# Side-chain substitutions in a minibinder against a Crp/Fnr family regulator

The target was a Crp/Fnr family transcriptional regulator from Corynebacterium, possibly a single domain of the protein. Its site ran along a helix bearing both hydrophobic and charged side chains and extended onto neighbouring helical, loop and strand residues.

Target sequence: MTALAHKNPPITGSMKFEGLHSDVFVGFSSPELLRISRCLGIRENRVQRGDVLSREGESLSHIGIVLEGTLFSKSKSIEGSTHLTEIINPGQVFGEDLLWDRKQRTHRTVPASTSATVLLLGMKRIYDPDGPLCDLRLRMVENLFKVVNEKNRRLELNLRMMLRKSLRERLTLFLKDQSAQQQSPMFTIPLRRNELAEHLNVDRTALSRELSKMKSDHLIDYHRNSFRLLEP

Starting binder, 76 residues: MSDEEIERLARRASLTARMGEVLLESGSEEIRERVREARRERFDDGAEGFREIARSGSPEAARALYAALDRLRDLF

Computed backbone of the complex, before any changes:
Amino acid sequence: MTALAHKNPPITGSMKFEGLHSDVFVGFSSPELLRISRCLGIRENRVQRGDVLSREGESLSHIGIVLEGTLFSKSKSIEGSTHLTEIINPGQVFGEDLLWDRKQRTHRTVPASTSATVLLLGMKRIYDPDGPLCDLRLRMVENLFKVVNEKNRRLELNLRMMLRKSLRERLTLFLKDQSAQQQSPMFTIPLRRNELAEHLNVDRTALSRELSKMKSDHLIDYHRNSFRLLEP
Amino acid sequence: MSDEEIERLARRASLTARMGEVLLESGSEEIRERVREARRERFDDGAEGFREIARSGSPEAARALYAALDRLRDLF
Repeated sequence: MTALAHKNPPITGSMKFEGLHSDVFVGFSSPELLRISRCLGIRENRVQRGDVLSREGESLSHIGIVLEGTLFSKSKSIEGSTHLTEIINPGQVFGEDLLWDRKQRTHRTVPASTSATVLLLGMKRIYDPDGPLCDLRLRMVENLFKVVNEKNRRLELNLRMMLRKSLRERLTLFLKDQSAQQQSPMFTIPLRRNELAEHLNVDRTALSRELSKMKSDHLIDYHRNSFRLLEP
Repeated sequence: MSDEEIERLARRASLTARMGEVLLESGSEEIRERVREARRERFDDGAEGFREIARSGSPEAARALYAALDRLRDLF
């Protein structure tokens, strides 16, 4: 039984929704959030670092939204090694791949990178067990449309990075994407150096050496996990 | 690069097209306008990326990507 299985009460109290910056609920007022949460039966679930929210081969009955913390999405290669394929930050969704096709099983394992709080939304209630879409559901579907578009843009970026032979090119694509996502030429990434090396499919030593070279070439500046792009 | 990852890209694109169809059919004019704008922002960049990736995959995976791209193009 996964961490998503049972026993959390429905979300109660206004404190969890106050100031919510979830991509799924962009544009919702606090009263509207309460209405849609009751309509969808949204539940809150807390997990600890290392807890697994879904495992490869499982069917899913819910999609999730991260409120706090970070989740990873990982897949296995043919030879059995594990690759980090996505980073799921606060406000982002997971499990949406199966939203309109509940017969399929997930190909991903989703561990919590930190302690995390997630909202769980039943897939059946999202796509129409009980009638036509109302205005609040239409707004949520629009937000999901934007969210899935963005997730797919990131997947496309990852696949394009894998087509590049040069580590510098892959790093450049990754850092520019982080800058665009955070709307700043200065940003902190949510990956430790070994996790970034895994993401880029390269040795940690080679990664550190290339970062040092890019700094000496005046392309970037950095300290620990904080970066500054020096070229437009 | 595995065909599974390429097929996931295609599957998510198809999901996006499905949601876009619902929004264009049932949404307000404001929603419809935002859906069209989102397509415009991604049209050339997304299309080139899909083609580059498709060339690296099997014929089946490539067809899935091209079909998804066609559906997104036809949506708007």

The binder met this site with its first and second helices. All structures and outcomes were model predictions, and experiments might show different effects on binding. Substitutions were made only in the binder, and each variant was compared with the working design, the best up to that point.

## Round 1

Glu5 to Ala, Ala13 to His and Phe50 to Leu together ranked far worse. No reliable pose emerged. Glu5 had formed a salt bridge with target Arg108, which alanine cannot make, and Phe50 had rested on target Glu156, but the individual effects were inseparable.

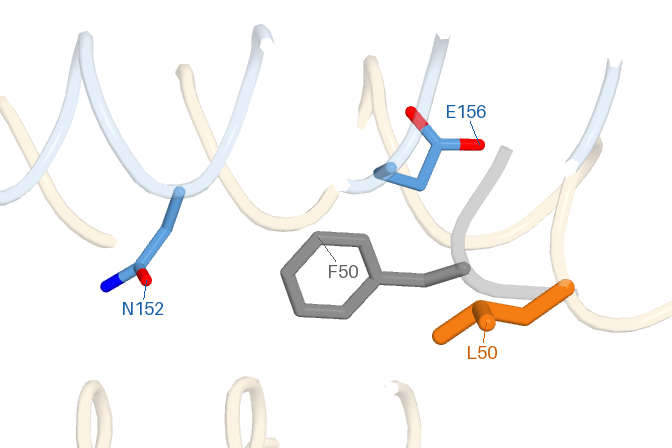
Phe50 to Leu near target Asn152 and Glu156, with the old side chain gray, the new one orange and target residues blue. Here and below, any dashes link polar atoms that lie close in one sampled model; only those that persist from model to model count as bonds in the text.

## Round 2

Val35 to Ile ranked far worse. This second-helix valine had only grazed target Phe145, and the variant could not be placed with confidence. The contacts did not explain so large an effect from one added methyl group.

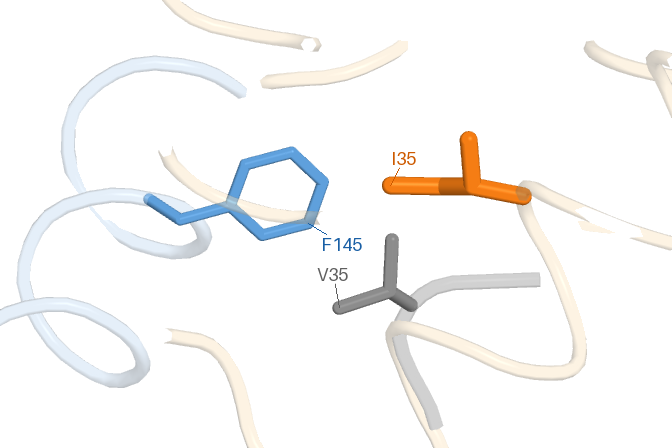
Val35 to Ile beside target Phe145, overlaid on the earlier pose.

## Round 3

Combining Arg18 to Tyr, Leu23 to Arg and Glu52 to Gln gave a far worse ranking. The binding mode became uncertain. Arg18 had lain against target Trp100, Leu23 against target Val141, Glu142 and Phe145, and Glu52 had paired with target Arg160 and Arg164. Charge in a largely hydrophobic patch and lost salt bridges were both plausible costs.

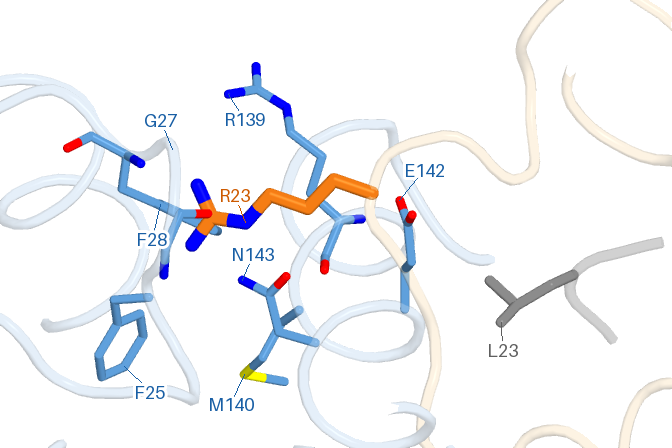
Leu23 to Arg, overlaid on the earlier pose, with target residues including Phe25, Arg139 and Glu142.

## Round 4

With Ser26 to Trp, the design ranked far worse. The serine had sat against target Leu138, and the variant had no dependable pose. The bulky indole may not have fitted there.

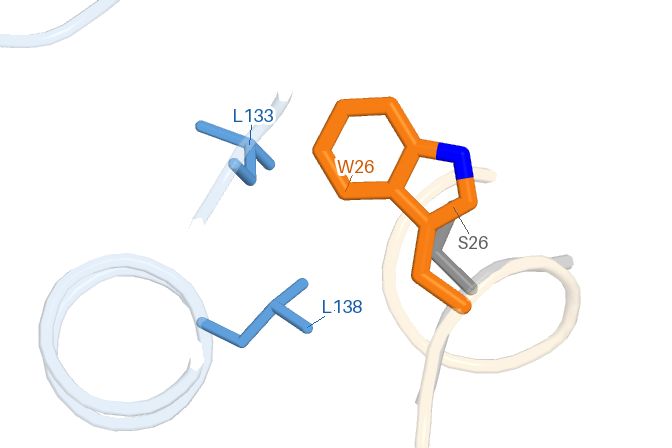
Ser26 to Trp near target Leu133 and Leu138, overlaid on the earlier pose.

## Round 5

Met1 to Tyr, Ala13 to Glu and Asp45 to Ala ranked far worse as a set. The model settled on no convincing complex. Met1 had covered target Leu159 and Leu163, whereas Ala13 had merely brushed target Asn152 and Asp45 had no stable partner. No single cause could be assigned.

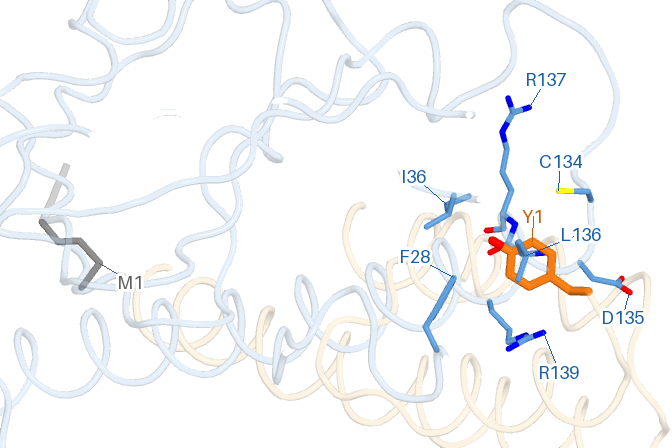
Met1 to Tyr, overlaid on the earlier pose, with target residues including Phe28, Leu136 and Arg137.

## Round 6

Arg8 to His ranked better and became the working design. This first-helix arginine had formed a salt bridge with target Asp97 but lay close to the like charge of target Arg108. Histidine kept the packing on target Arg108 and Leu155 and hydrogen-bonded to target Glu86 and Asp97. Binder Glu5 also gained hydrogen bonds to target Ser75 and Thr85. A mostly neutral ring probably eased repulsion while retaining polar partners.

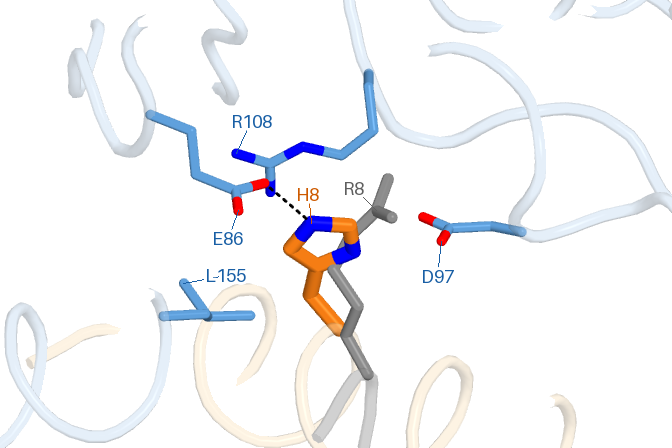
Arg8 to His among target Glu86, Asp97, Arg108 and Leu155.

## Round 7

A far worse ranking followed Glu5 to Asp, Leu23 to Gln and Glu52 to Asp. No trustworthy pose remained. The shorter acids might have fallen short of the target arginines, and glutamine put a polar group where leucine had met target Leu138, Val141 and Phe145.

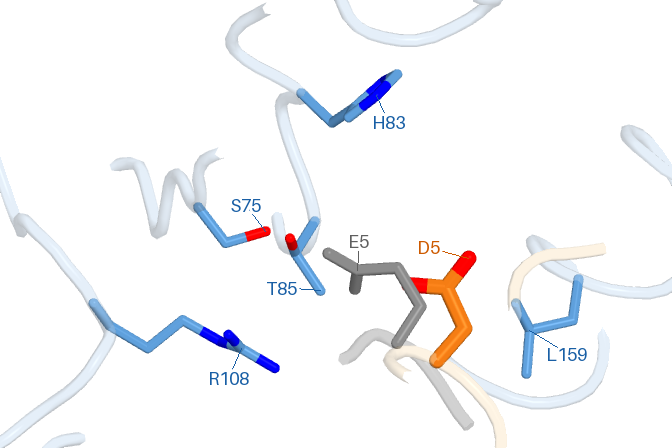
Glu5 to Asp with target Ser75, His83, Thr85 and Arg108.

## Round 8

Met1 to Ile, Glu5 to Asp and Arg12 to Asn together ranked far worse. The pose shifted, and Ile1 met target Met162 instead of Leu159 and Leu163. Asp5 barely reached its former partners Thr85 and Arg108. Asn12 lay against target Leu155, without the arginine's salt bridges to target Glu86, Glu96 and Asp97. Any of these changes could have contributed.

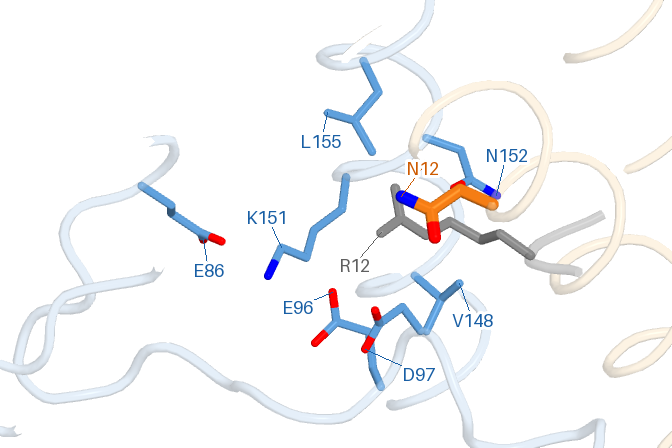
Arg12 to Asn with target residues including Glu86, Glu96, Asp97 and Leu155.

## Round 9

Gly20 to Leu ranked worse. Leucine packed against target Phe145, which glycine had hardly touched, but binder Arg42 lost its contact with target Arg153 and its salt bridge to target Glu156. The added bulk may have disturbed the seating of the second helix.

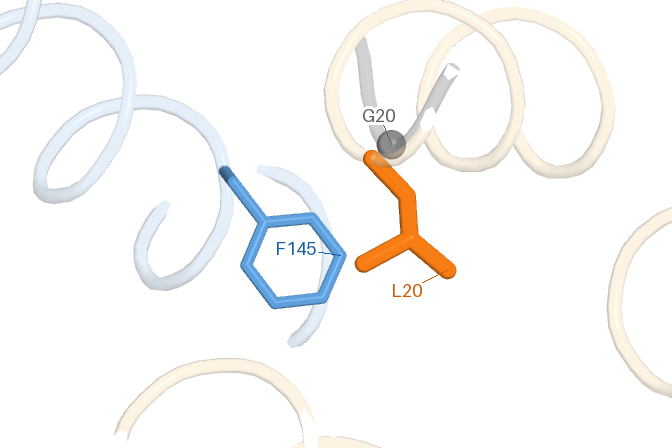
Gly20 to Leu beside target Phe145.

## Round 10

The variant carrying Arg11 to Lys, Thr16 to Val and Val22 to Lys ranked worse. Position 11 lost its contact with target His107, Val16 added one with target Val148, and Lys22 kept target Trp100 while trading Tyr127 for Leu133. Binder Glu5 lost its hydrogen bonds to target Ser75 and Thr85. The extra hydrophobic contact apparently did not compensate.

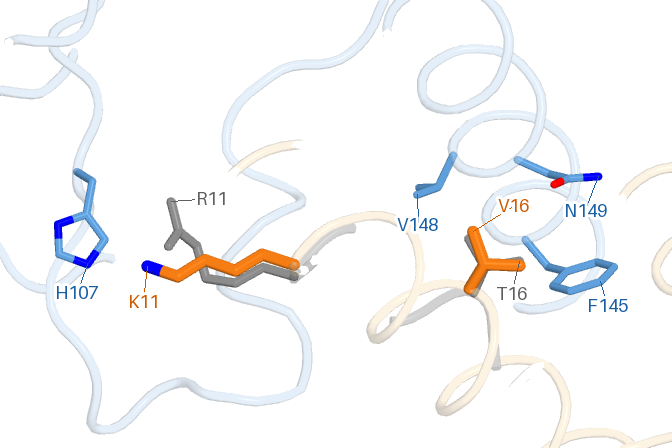
Thr16 to Val and Arg11 to Lys with target His107, Phe145, Val148 and Asn149.

## Round 11

Val22 to Asp, Arg42 to Glu and Phe76 to Tyr ranked far worse in combination. The predicted complex was unreliable. Arg42 had hydrogen-bonded to the backbone of target Asn152 and paired with target Glu156, which a glutamate would be expected to repel. Asp22 also replaced a hydrophobic neighbour of target Trp100; Phe76 had no steady target contact.

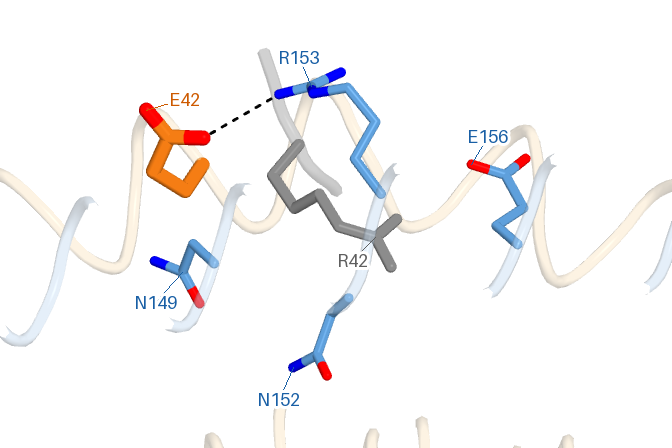
Arg42 to Glu with target Asn149, Asn152, Arg153 and Glu156.

## Round 12

Gly46 to His left the ranking about the same and was not retained. Histidine hydrogen-bonded to target Glu156, which glycine had only skimmed, while binder Arg42 lost its salt bridge to that residue. One interaction seemed to replace the other.

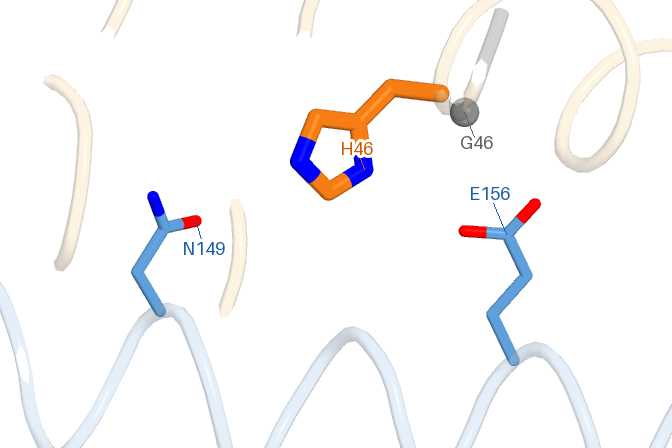
Gly46 to His near target Asn149 and Glu156.

## Round 13

On its own, Arg18 to Glu ranked far worse. Both side chains lay against target Trp100, though binder Glu5 lost its hydrogen bonds to target Ser75 and Thr85. A cation generally suits an aromatic face better than an anion, and the site's nearby acids may have added repulsion, but the contacts alone did not account for the drop.

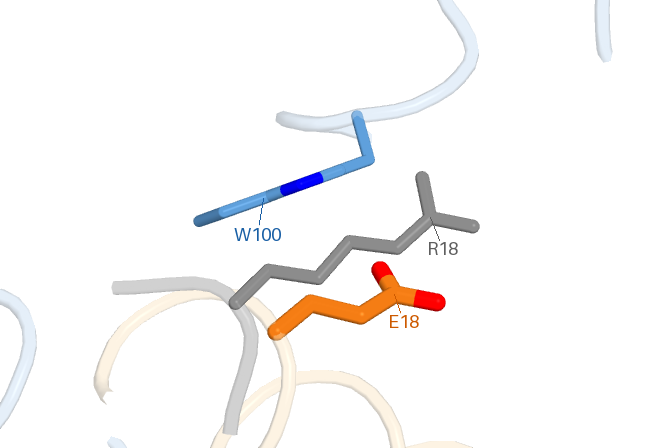
Arg18 to Glu against target Trp100.

## Round 14

Arg12 to Ser, Ile31 to Val and Phe43 to Val ranked better, and all three entered the working design. Serine hydrogen-bonded to target Asn152, giving up the arginine's salt bridges but also its proximity to positively charged target Lys151. Val31 kept target Glu142 and lost Leu138, while position 43 still had no steady target contact.

Binder Glu5 exchanged its bonds to target Ser75, Thr85 and Arg108 for a hydrogen bond to target His83, and binder His8 gained one to Arg108. Relief of crowding or repulsion at position 12 was plausible, although no substitution was isolated.

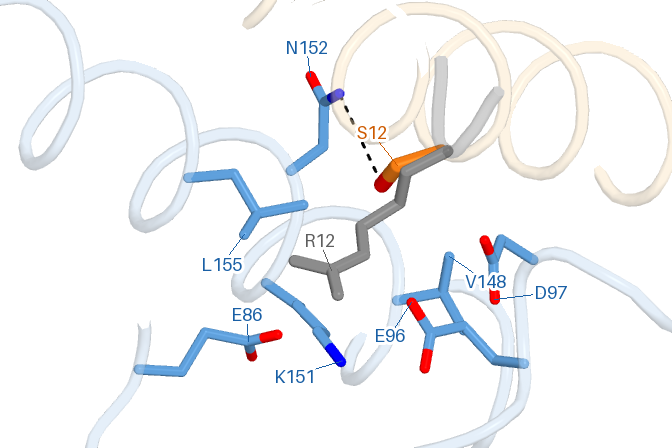
Arg12 to Ser with target residues including Glu96, Asp97, Lys151 and Asn152.

## Round 15

Glu4 to Gly ranked about level with the working design and was not adopted. It removed packing on target His107 and a salt bridge to target Arg108, suggesting that these contacts near the binder's N terminus contributed little.

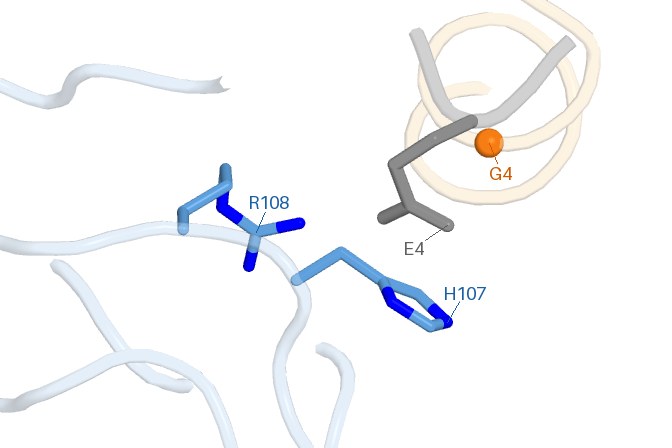
Glu4 to Gly near target His107 and Arg108.

## Round 16

Together, Ile6 to Val, Ser12 to Asn and Ser26 to Asn ranked worse. Position 6 still only grazed target Leu159. Asn12 kept the hydrogen bond to target Asn152 and added another to target Glu96, while Asn26 touched target Leu133 as well as Leu138. These gains left the decline unexplained.

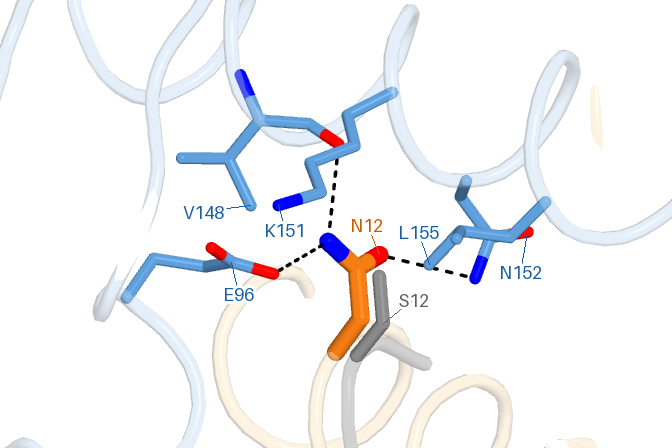
Ser12 to Asn with target residues including Glu96, Asn152 and Leu155.

## Round 17

Glu4 to Asn, Ser12 to Thr and Ala13 to Leu made no appreciable difference to the ranking and were not kept. Asn4 retained target His107 but lost the salt bridge. Thr12 hydrogen-bonded to target Glu96 instead of Asn152, which Leu13 now engaged through packing and a backbone hydrogen bond. Gains and losses appeared to balance.

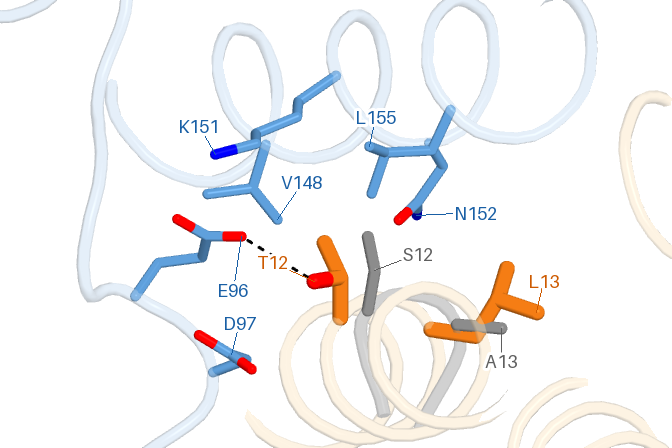
Ser12 to Thr and Ala13 to Leu with target residues including Glu96 and Asn152.

## Round 18

After Gly20 to Ala, the ranking was essentially unchanged, and glycine stayed. Alanine likewise barely reached target Phe145. Taken with round 9, this suggested room for a methyl group but not for a leucine.

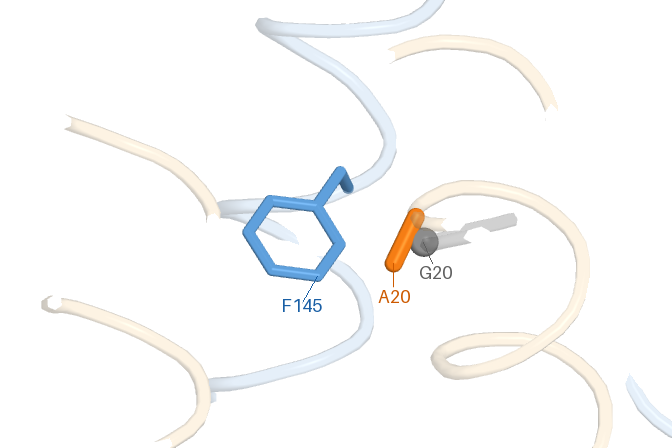
Gly20 to Ala beside target Phe145.

## The final design and what the target favored

The best design came from round 14 and carried Arg8 to His, Arg12 to Ser, Ile31 to Val and Phe43 to Val. It ranked far better than the start, with a confidently predicted interface.

Final binder: MSDEEIEHLARSASLTARMGEVLLESGSEEVRERVREARRERVDDGAEGFREIARSGSPEAARALYAALDRLRDLF

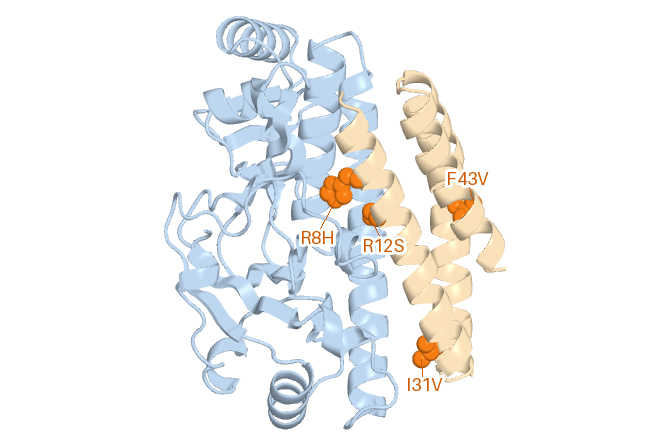
The final complex, with the target pale blue, the binder pale orange and side chains differing from the start as orange spheres.

The predictions favored a hydrophobic first-helix face, with binder Leu15, Met19 and Leu23 covering target Trp100, Val141, Phe145 and Val148. Binder Met1, Leu9 and Ile53 gathered around target Leu159. Complementary charges bordered this packing: binder Arg11, Arg34 and Arg42 met target Asp97, Glu142 and Glu156, respectively, and binder Glu52 met target Arg164. Most of these assignments rested on modelled contacts or combined substitutions.

Among the target's mixed charges, the predictions preferred histidine to arginine at binder position 8. They accommodated serine or threonine at position 12, although only combinations were tested. Arginine was the preferred neighbour of target Trp100 at position 18, while position 4 was tolerant.

The predictions argued against an acid at binder position 18 and against leucine at 20, tryptophan at 26 or isoleucine at 35. Less directly, they disfavored shortening Glu5 or Glu52, making Val22 or Leu23 polar, and reversing the charge of Arg42. Added contacts alone were a poor guide to a better ranking.